Reading a nanobody interface with a mite enzyme

The target is 6-pyruvoyl tetrahydrobiopterin synthase from Acari, the mites and ticks, possibly just one domain of it. The site lies toward its C-terminus and takes in helices, strands and the tail of the chain.

Target sequence: MGTSTSSPLVYLTRIESFSACHRLHSIRLSEEENRELFGKCNNLNGHGHNYKVEVTVKGVVDRLTGMVMNLTDLKFIINDVLKQLDHKNIDKDVPYFAEKQLVSSAENIAVFIFEKMSEKLSHCVSLHSIKLYETDKNVVEYRGKFQ

The starting binder, a nanobody of 126 residues: QVQLVESGGGLVQAGGSLRLSCAVSGRTSDVLYTGWFRQAPGKEREFVATITRAFGDTLYADSVKGRFTISRDTAKNMVFLQMNSLKIEDTALYYCAVAEVVGGRGRSSPDQYAYWGQGTQVTVSS

Co-folded model of the target and the binder:
Amino acid sequence: MGTSTSSPLVYLTRIESFSACHRLHSIRLSEEENRELFGKCNNLNGHGHNYKVEVTVKGVVDRLTGMVMNLTDLKFIINDVLKQLDHKNIDKDVPYFAEKQLVSSAENIAVFIFEKMSEKLSHCVSLHSIKLYETDKNVVEYRGKFQ
Amino acid sequence: QVQLVESGGGLVQAGGSLRLSCAVSGRTSDVLYTGWFRQAPGKEREFVATITRAFGDTLYADSVKGRFTISRDTAKNMVFLQMNSLKIEDTALYYCAVAEVVGGRGRSSPDQYAYWGQGTQVTVSS
């Protein structure tokens, strides 16, 4: 790395998919409140989605390789995280959700993915955002911020 | 910037218990998780425990697993370390630290943590 040399800061997005089922249910609400709030998504037997995840990292372009990071490595890291969710019932089979009794909303799933990605990425890049598509029309984005 | 203030250190006999507190304040929007580290005289800073801010996911060093419990109060921006069955080798300066959004060396690495407190002394006597 040159100490006086500037390089482009580039955003790199990799898109991967997984399938999972879940139920939207909060133990902090009554049965009636859950049915009113979550509607069809509260069905006891659950329902499934084919999720799409856009993972965006940012970093400086390496002068030797011309890359922010190797896309094969990014693919591997993303899939390592997503295998925890893929073909699972998120509420029952994923300890992070089951043990915390965490509502498996798209928002909370996006936060989970962000946290796990941030633990595994190289220190040479920053995790910018997770966009999670629950359907073609239902998208959440998390950028690692709190209010 | 983020400020951290540890409290709760002191002198305790082996087998005893102690509870450390860490108050986190300032611009905390980027804080993802908080950890406890310790440093005995002449030794490197050692990972103790960490907890994620969003959902309270915990990780412990093998040397403290089963004896120490990390917890948090998100409303008060407080993180705690309950230390039970204390041993003489737990004697150290205990630091609270926070990690922000940066590609990682893992939650147990000191290099992952951007802001550090001044430390609180824990001394375990026989």
């Amino acid at each position: 790395m040159g100490t006086s040399t500037s390089s482009p800061l580039v955003y790199l997005t990799r898109i991967e998919s997984f399938s999972a089922c879940h139920r939207l249910h909060s133990i902090r609400l009554s049965e009636e409140e859950n049915r009113e709030l979550f509607g069809k998504c509260n069905n006891l037997n659950g329902h499934g989605h084919n999720y799409k995840v856009e993972v965006t990292v940012k970093g400086v372009v390496d002068r030797l390789t011309g890359m922010v990071m190797n896309l094969t490595d990014l693919k591997f890291i993303i899939n390592d995280v997503l295998k925890q969710l893929d073909h699972k019932n998120i509420d029952k089979d994923v300890p992070y959700f089951a043990e915390k009794q965490l509502v498996s909303s798209a928002e909370n799933i996006a936060v989970f993915i962000f946290e796990k990605m941030s633990e595994k990425l190289s220190h040479c890049v920053s995790l910018h955002s997770i966009k999670l598509y629950e359907t073609d029309k239902n998208v959440v984005e998390y950028r690692g911020k709190f209010q | 910037q983020v400020q951290l203030v540890e409290s709760g250190g002191g002198l305790v006999q082996a087998g005893g218990s102690l509870r450390l507190s860490c108050a986190v304040s300032g611009r905390t929007s980027d804080v993802l998780y908080t950890g406890w580290f310790r440093q005995a005289p002449g030794k490197e800073r050692e990972f103790v425990a960490t907890i994620t801010r969003a959902f309270g996911d915990t990780l412990y060093a093998d040397s403290v697993k089963g004896r120490f419990t990390i917890s948090r109060d998100t409303a008060k921006n407080m993180v705690f370390l309950q230390m039970n069955s204390l041993k003489i080798e737990d004697t150290a300066l205990y630091y609270c630290a926070v990690a922000e959004v940066v590609g990682g060396r893992g939650r147990s690495s000191p290099d992952q943590y951007a802001y550090w407190g001044q430390g609180t002394q824990v001394t375990v006597s026989s």

Numbering runs sequentially along each chain, with no antibody scheme. All structures and outcomes here are computed, and none has been confirmed by experiment.

At the outset, the binder's CDR1 loop lies along the target's tail, G144 to F146. CDR2 reaches from F146 to the helices bearing Y96 and V111, and CDR3 follows the stretch from K116 to V125. Replacements always refer to the binder. Each variant is built on and compared with the incumbent, the best design so far, initially the starting one.

Problem. What happens with V31→D in CDR1 and R53→V in CDR2?

Solution. Predicted binding is greatly reduced. V31 grazes the target's F146 and R53 rests against it, but the variant cannot be placed reliably. A charge beside this ring, or a shorter side chain covering it, could be responsible.

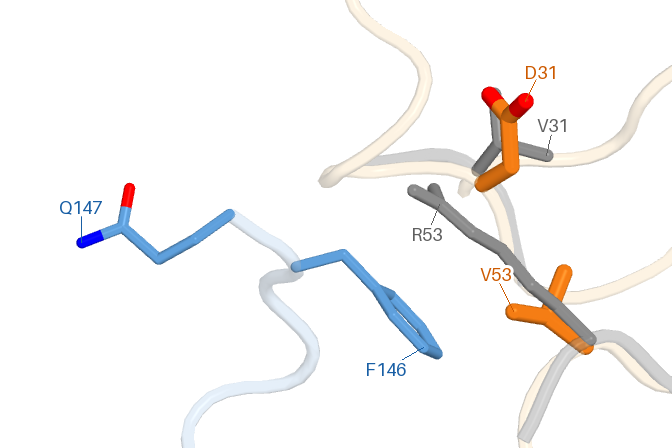
R53→V and V31→D overlaid on the incumbent's pose near F146 and Q147, with old side chains gray, new ones orange and target residues blue. Here and below, any dashes link polar atoms that lie close in one sampled model; a bond that most other predictions lack is treated as absent in the text.

Problem. How does D30→M in CDR1 fare?

Solution. It ranks lower. Aspartate both lies against the target's K145 and forms a salt bridge with it. Methionine keeps the contact but has no charge, which suggests that the charge pairing matters.

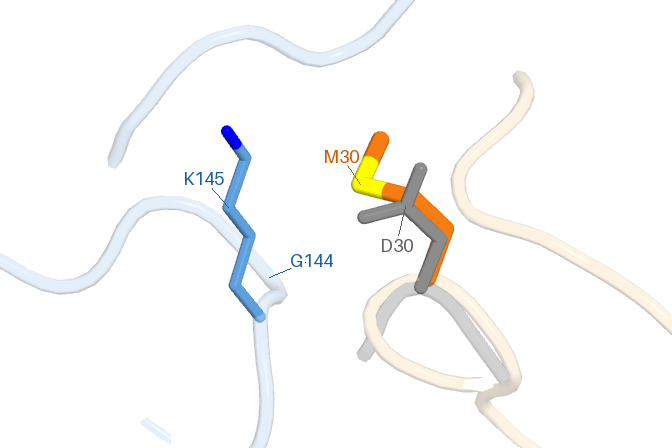
D30→M beside the target's G144 and K145.

Problem. What about R53→K in CDR2 with R105→Y in CDR3?

Solution. The pair is predicted to be severely damaging. In the incumbent, R53 meets the target's F146 and R105 hydrogen-bonds to H123; the variant has no dependable pose. Lysine keeps the charge without arginine's flat end, which suits aromatic rings, but the tyrosine may equally be at fault.

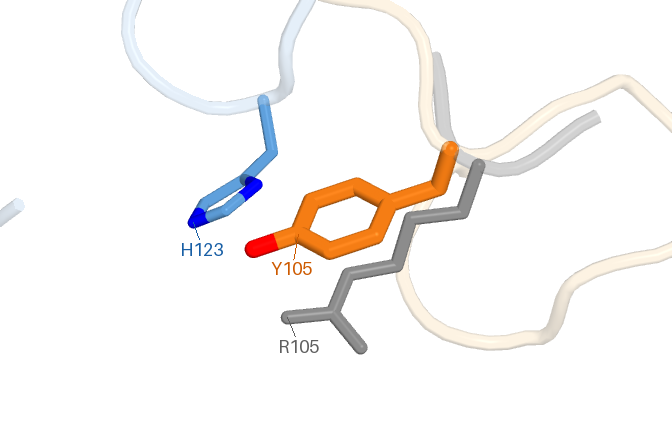
R105→Y near the target's H123.

Problem. Suppose CDR2 takes F55→I and D57→Y?

Solution. Predicted binding is reduced. F55 nestles among the target's Y96, K100, L102, N108 and V111, while D57 forms salt bridges with K100 and K116. The variant docks differently, with I55 against N79 and Y57 against F76. Losing the ring, the charge or both apparently loosens the hold on the original patch.

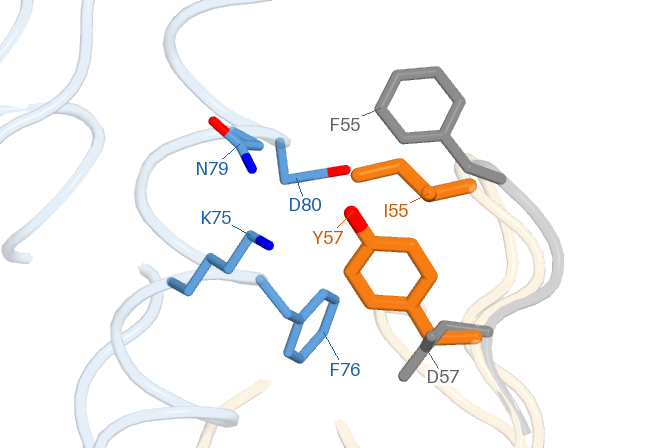
F55→I and D57→Y near the target's K75, F76, N79 and D80, with the incumbent overlaid on the new pose.

Problem. Where do R53→L in CDR2 and G104→D in CDR3 leave us?

Solution. The variant ranks far lower, and its placement is uncertain. Besides altering the contact with the target's F146, it changes a glycine whose backbone hydrogen-bonds to S118 and L121. Aspartate could crowd that close approach or be repelled by nearby E119, though its share of the loss is unknown.

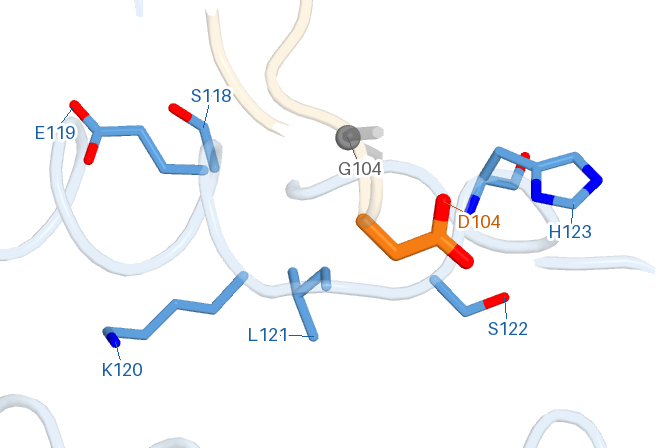
G104→D overlaid on the incumbent's pose, along target residues S118 to H123.

Problem. What follows from G56→I in CDR2 and R107→P in CDR3?

Solution. Predicted binding is sharply reduced, with no convincing pose. G56 only brushes the target's K100, whereas R107 forms a salt bridge with E119. Proline cannot replace that charge, and a branched residue at 56 may strain the loop.

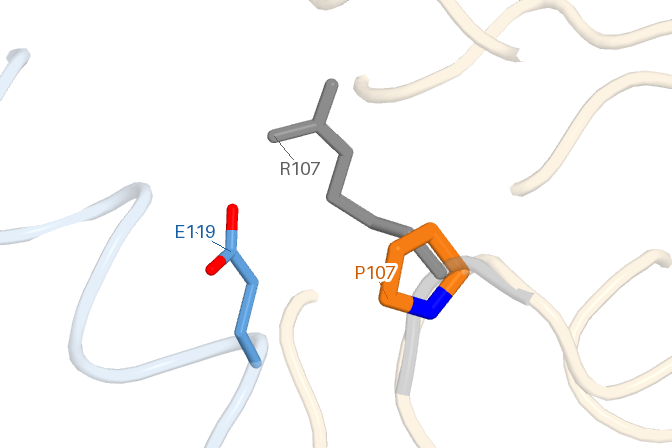
R107→P overlaid on the incumbent's pose beside the target's E119.

Problem. What do D30→H in CDR1 and F55→S in CDR2 do together?

Solution. They are predicted to be damaging. D30 pairs with the target's K145 and F55 sits by Y96 and V111, but the binder now shifts and neither new residue keeps a consistent contact. Histidine lacks the negative charge, and serine offers little nonpolar surface.

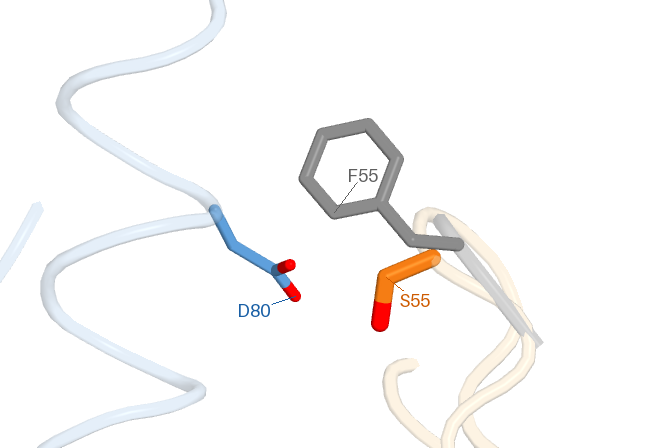
F55→S near the target's D80, with the incumbent overlaid on the new pose.

Problem. How does R107→Y in CDR3 do alone?

Solution. It ranks much lower, and no reliable complex emerges. This time a single replacement accounts for the result. Arginine's salt bridge with the target's E119 seems to outweigh any repulsion from nearby K116, and neither tyrosine nor the earlier proline can supply it.

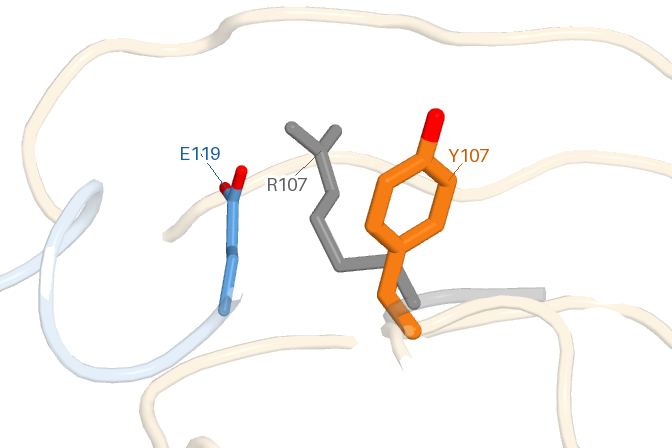
R107→Y overlaid on the incumbent's pose next to the target's E119.

Problem. What comes of G103→L in CDR3?

Solution. Predicted binding is reduced. The glycine's backbone hydrogen bond with the target's V125 gives way to leucine leaning on H123. The added bulk probably keeps the backbones apart.

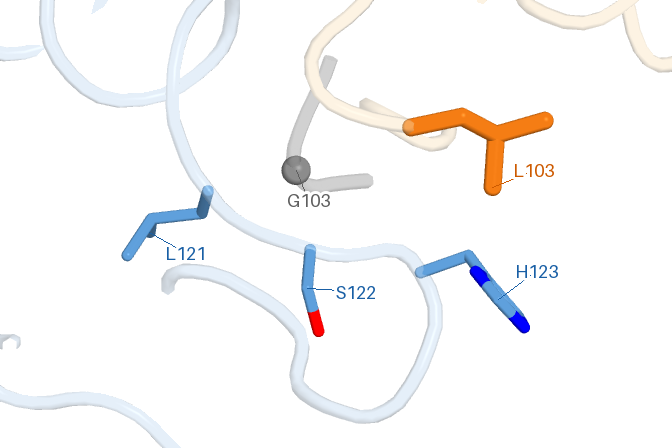
G103→L near the target's L121, S122 and H123, with the incumbent overlaid on the new pose.

Problem. And T52→Q in CDR2 with V102→F in CDR3?

Solution. This combination is predicted to be highly damaging. T52 sits against the target's E115, and V102 skims S118 and V125. Both side chains grow, so crowding is plausible, but without a trustworthy pose the cause stays open.

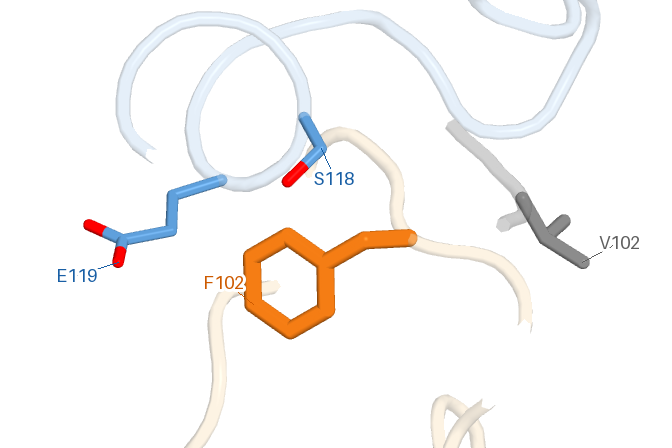
V102→F overlaid on the incumbent's pose near the target's S118 and E119.

Problem. What if CDR3 receives V102→L and G104→L?

Solution. The variant ranks far below the incumbent and finds no assured position. V102 makes only light contact, while G104 bonds through its backbone to the target's S118 and L121. Like aspartate, leucine may not fit at 104, although neither is tested alone.

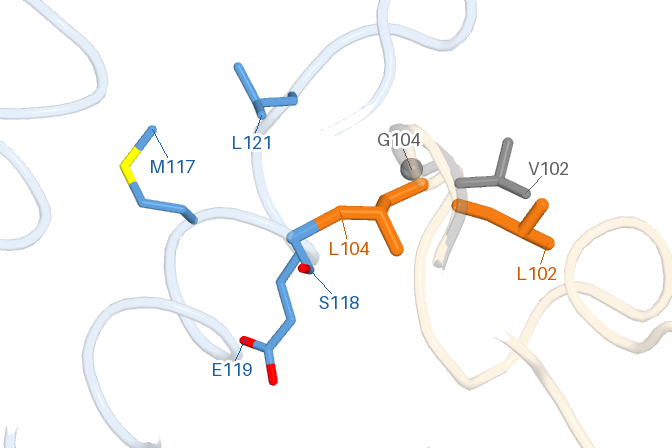
G104→L and V102→L near the target's M117, S118, E119 and L121.

Problem. How do A54→K and G56→Q in CDR2 turn out?

Solution. Predicted binding is heavily reduced, leaving the pose unresolved. A54 tucks against the target's F146, and G56 passes lightly by K100. These small residues flank the binder's F55, and longer ones might stop its ring from settling.

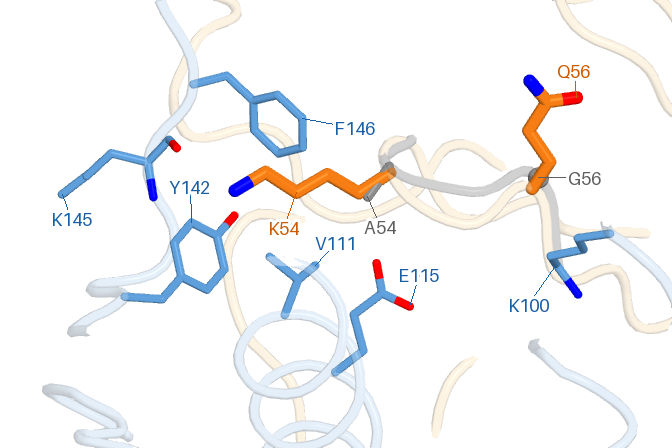
A54→K and G56→Q overlaid on the incumbent's pose among the target's K100, V111, E115, Y142, K145 and F146.

Problem. What is the effect of V102→T and R105→G in CDR3?

Solution. Predicted binding is improved, and both carry forward into a new incumbent. Where valine skims the target's S118 and V125, threonine lightly meets S122, H123, V125 and S126. Glycine gives up arginine's hydrogen bond to H123 and just grazes L121. These faint contacts do not explain the gain, though a more flexible loop may settle better.

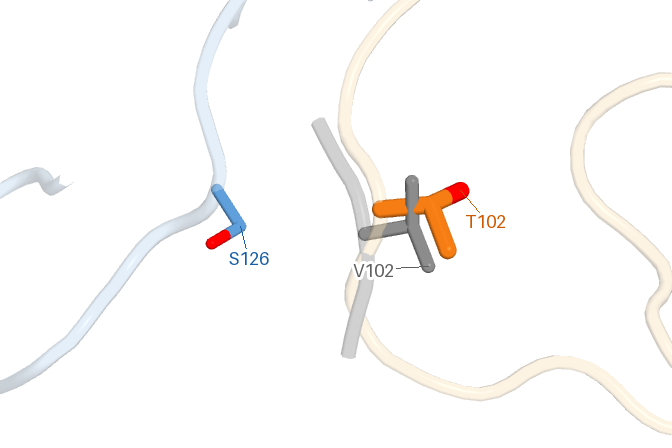
V102→T near the target's S126.

Problem. What does T102→K in CDR3 bring?

Solution. Predicted binding is essentially unchanged, so threonine stays. Its light contacts around the target's V125 are exchanged for a hydrogen bond, involving backbone, with S118. The position seems to accept quite different polar side chains.

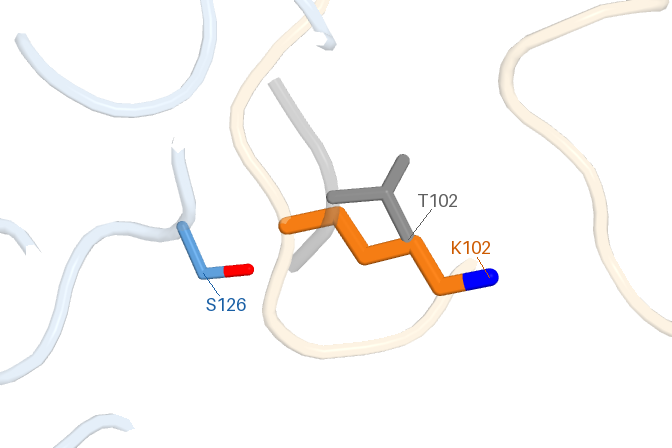
T102→K near the target's S126.

Problem. What of A54→F in CDR2 with R107→Y in CDR3?

Solution. The variant ranks far lower and lacks a credible pose. It puts a bulky ring where alanine meets the target's F146 and removes the salt bridge to E119. Since R107→Y alone is very damaging in the starting design's predictions, we learn little about position 54.

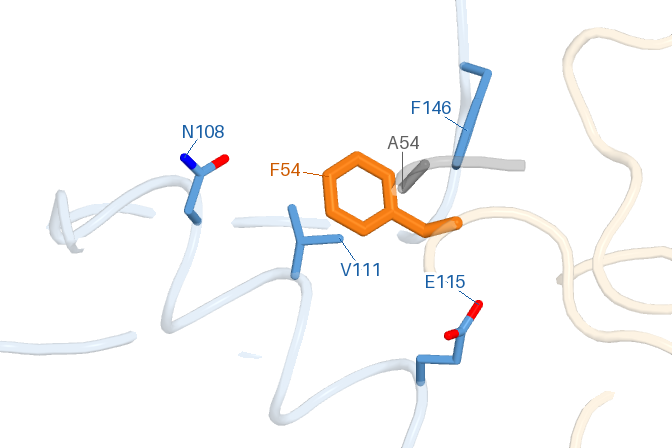
A54→F among the target's N108, V111, E115 and F146.

Problem. How does G106→A in CDR3 compare?

Solution. It is predicted to be advantageous and joins the incumbent. Alanine, like glycine, hardly reaches the target's E119, but the neighboring binder residue G105 gains a backbone hydrogen bond with S118. Restricting the loop at 106 may favor the shape that makes this bond.

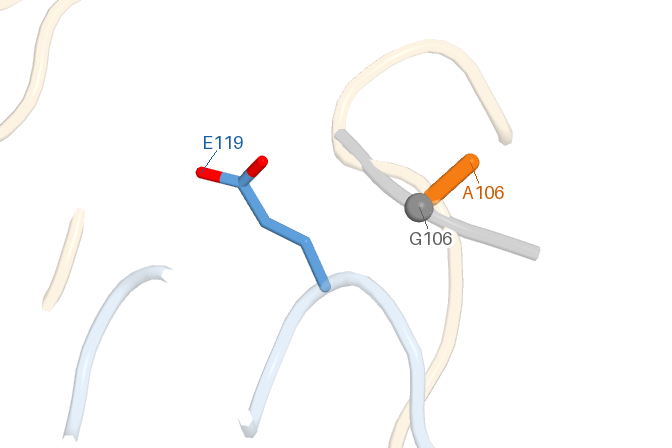
G106→A beside the target's E119.

Problem. What results from V101→L and A106→P in CDR3?

Solution. The pair ranks higher, and both are kept. Valine touches the target's G144, whereas the longer leucine reaches the hydrophobic F114 and L127. Proline remains at the edge of E119 and may stiffen the loop further. Either replacement, or both, could provide the gain.

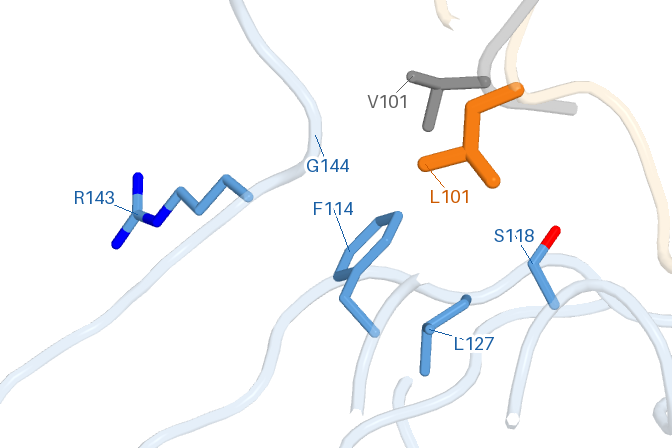
V101→L among the target's F114, S118, L127, R143 and G144.

This variant is the best overall. It carries V101→L, V102→T, R105→G and G106→P, ranks far above the starting design and has a confidently predicted interface.

Final sequence: QVQLVESGGGLVQAGGSLRLSCAVSGRTSDVLYTGWFRQAPGKEREFVATITRAFGDTLYADSVKGRFTISRDTAKNMVFLQMNSLKIEDTALYYCAVAELTGGGPRSSPDQYAYWGQGTQVTVSS

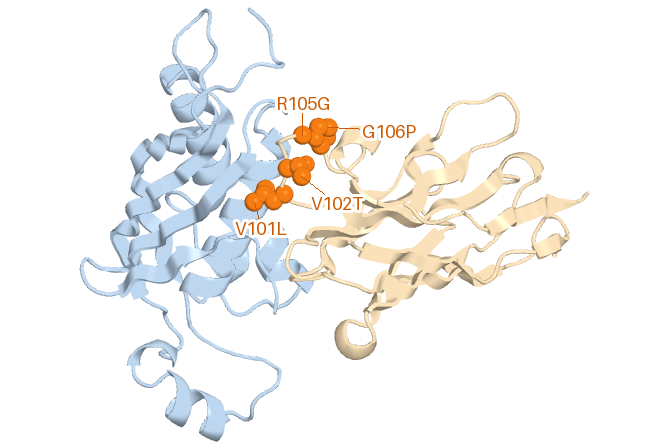
The final complex, with the target pale blue, the binder pale orange and side chains that differ from the start as orange spheres.

What, then, does this target want? The predictions favor complementary charges, most clearly the binder's R107 opposite E119 and D30 opposite K145, with D57 also facing K100. They favor nonpolar contact from an aromatic F55 by the target's Y96 and V111, and from L101 against F114 and L127, though neither is tested alone. Around the target's tail and E115, the best design retains the binder's S29, L32, T52, R53 and A54.

In CDR3, the predictions favor a close backbone fit. The binder's G104 ends up bonded to the target's S122 and V125, and G105 to S118 and L121, followed by a more constrained residue at 106. Position 102 has some latitude for polar side chains. Avoid removing the charges at 30 and 107 or adding bulk at 103, and, on the weaker evidence of paired replacements, be wary of changing R53 or enlarging 54, 56 and 104.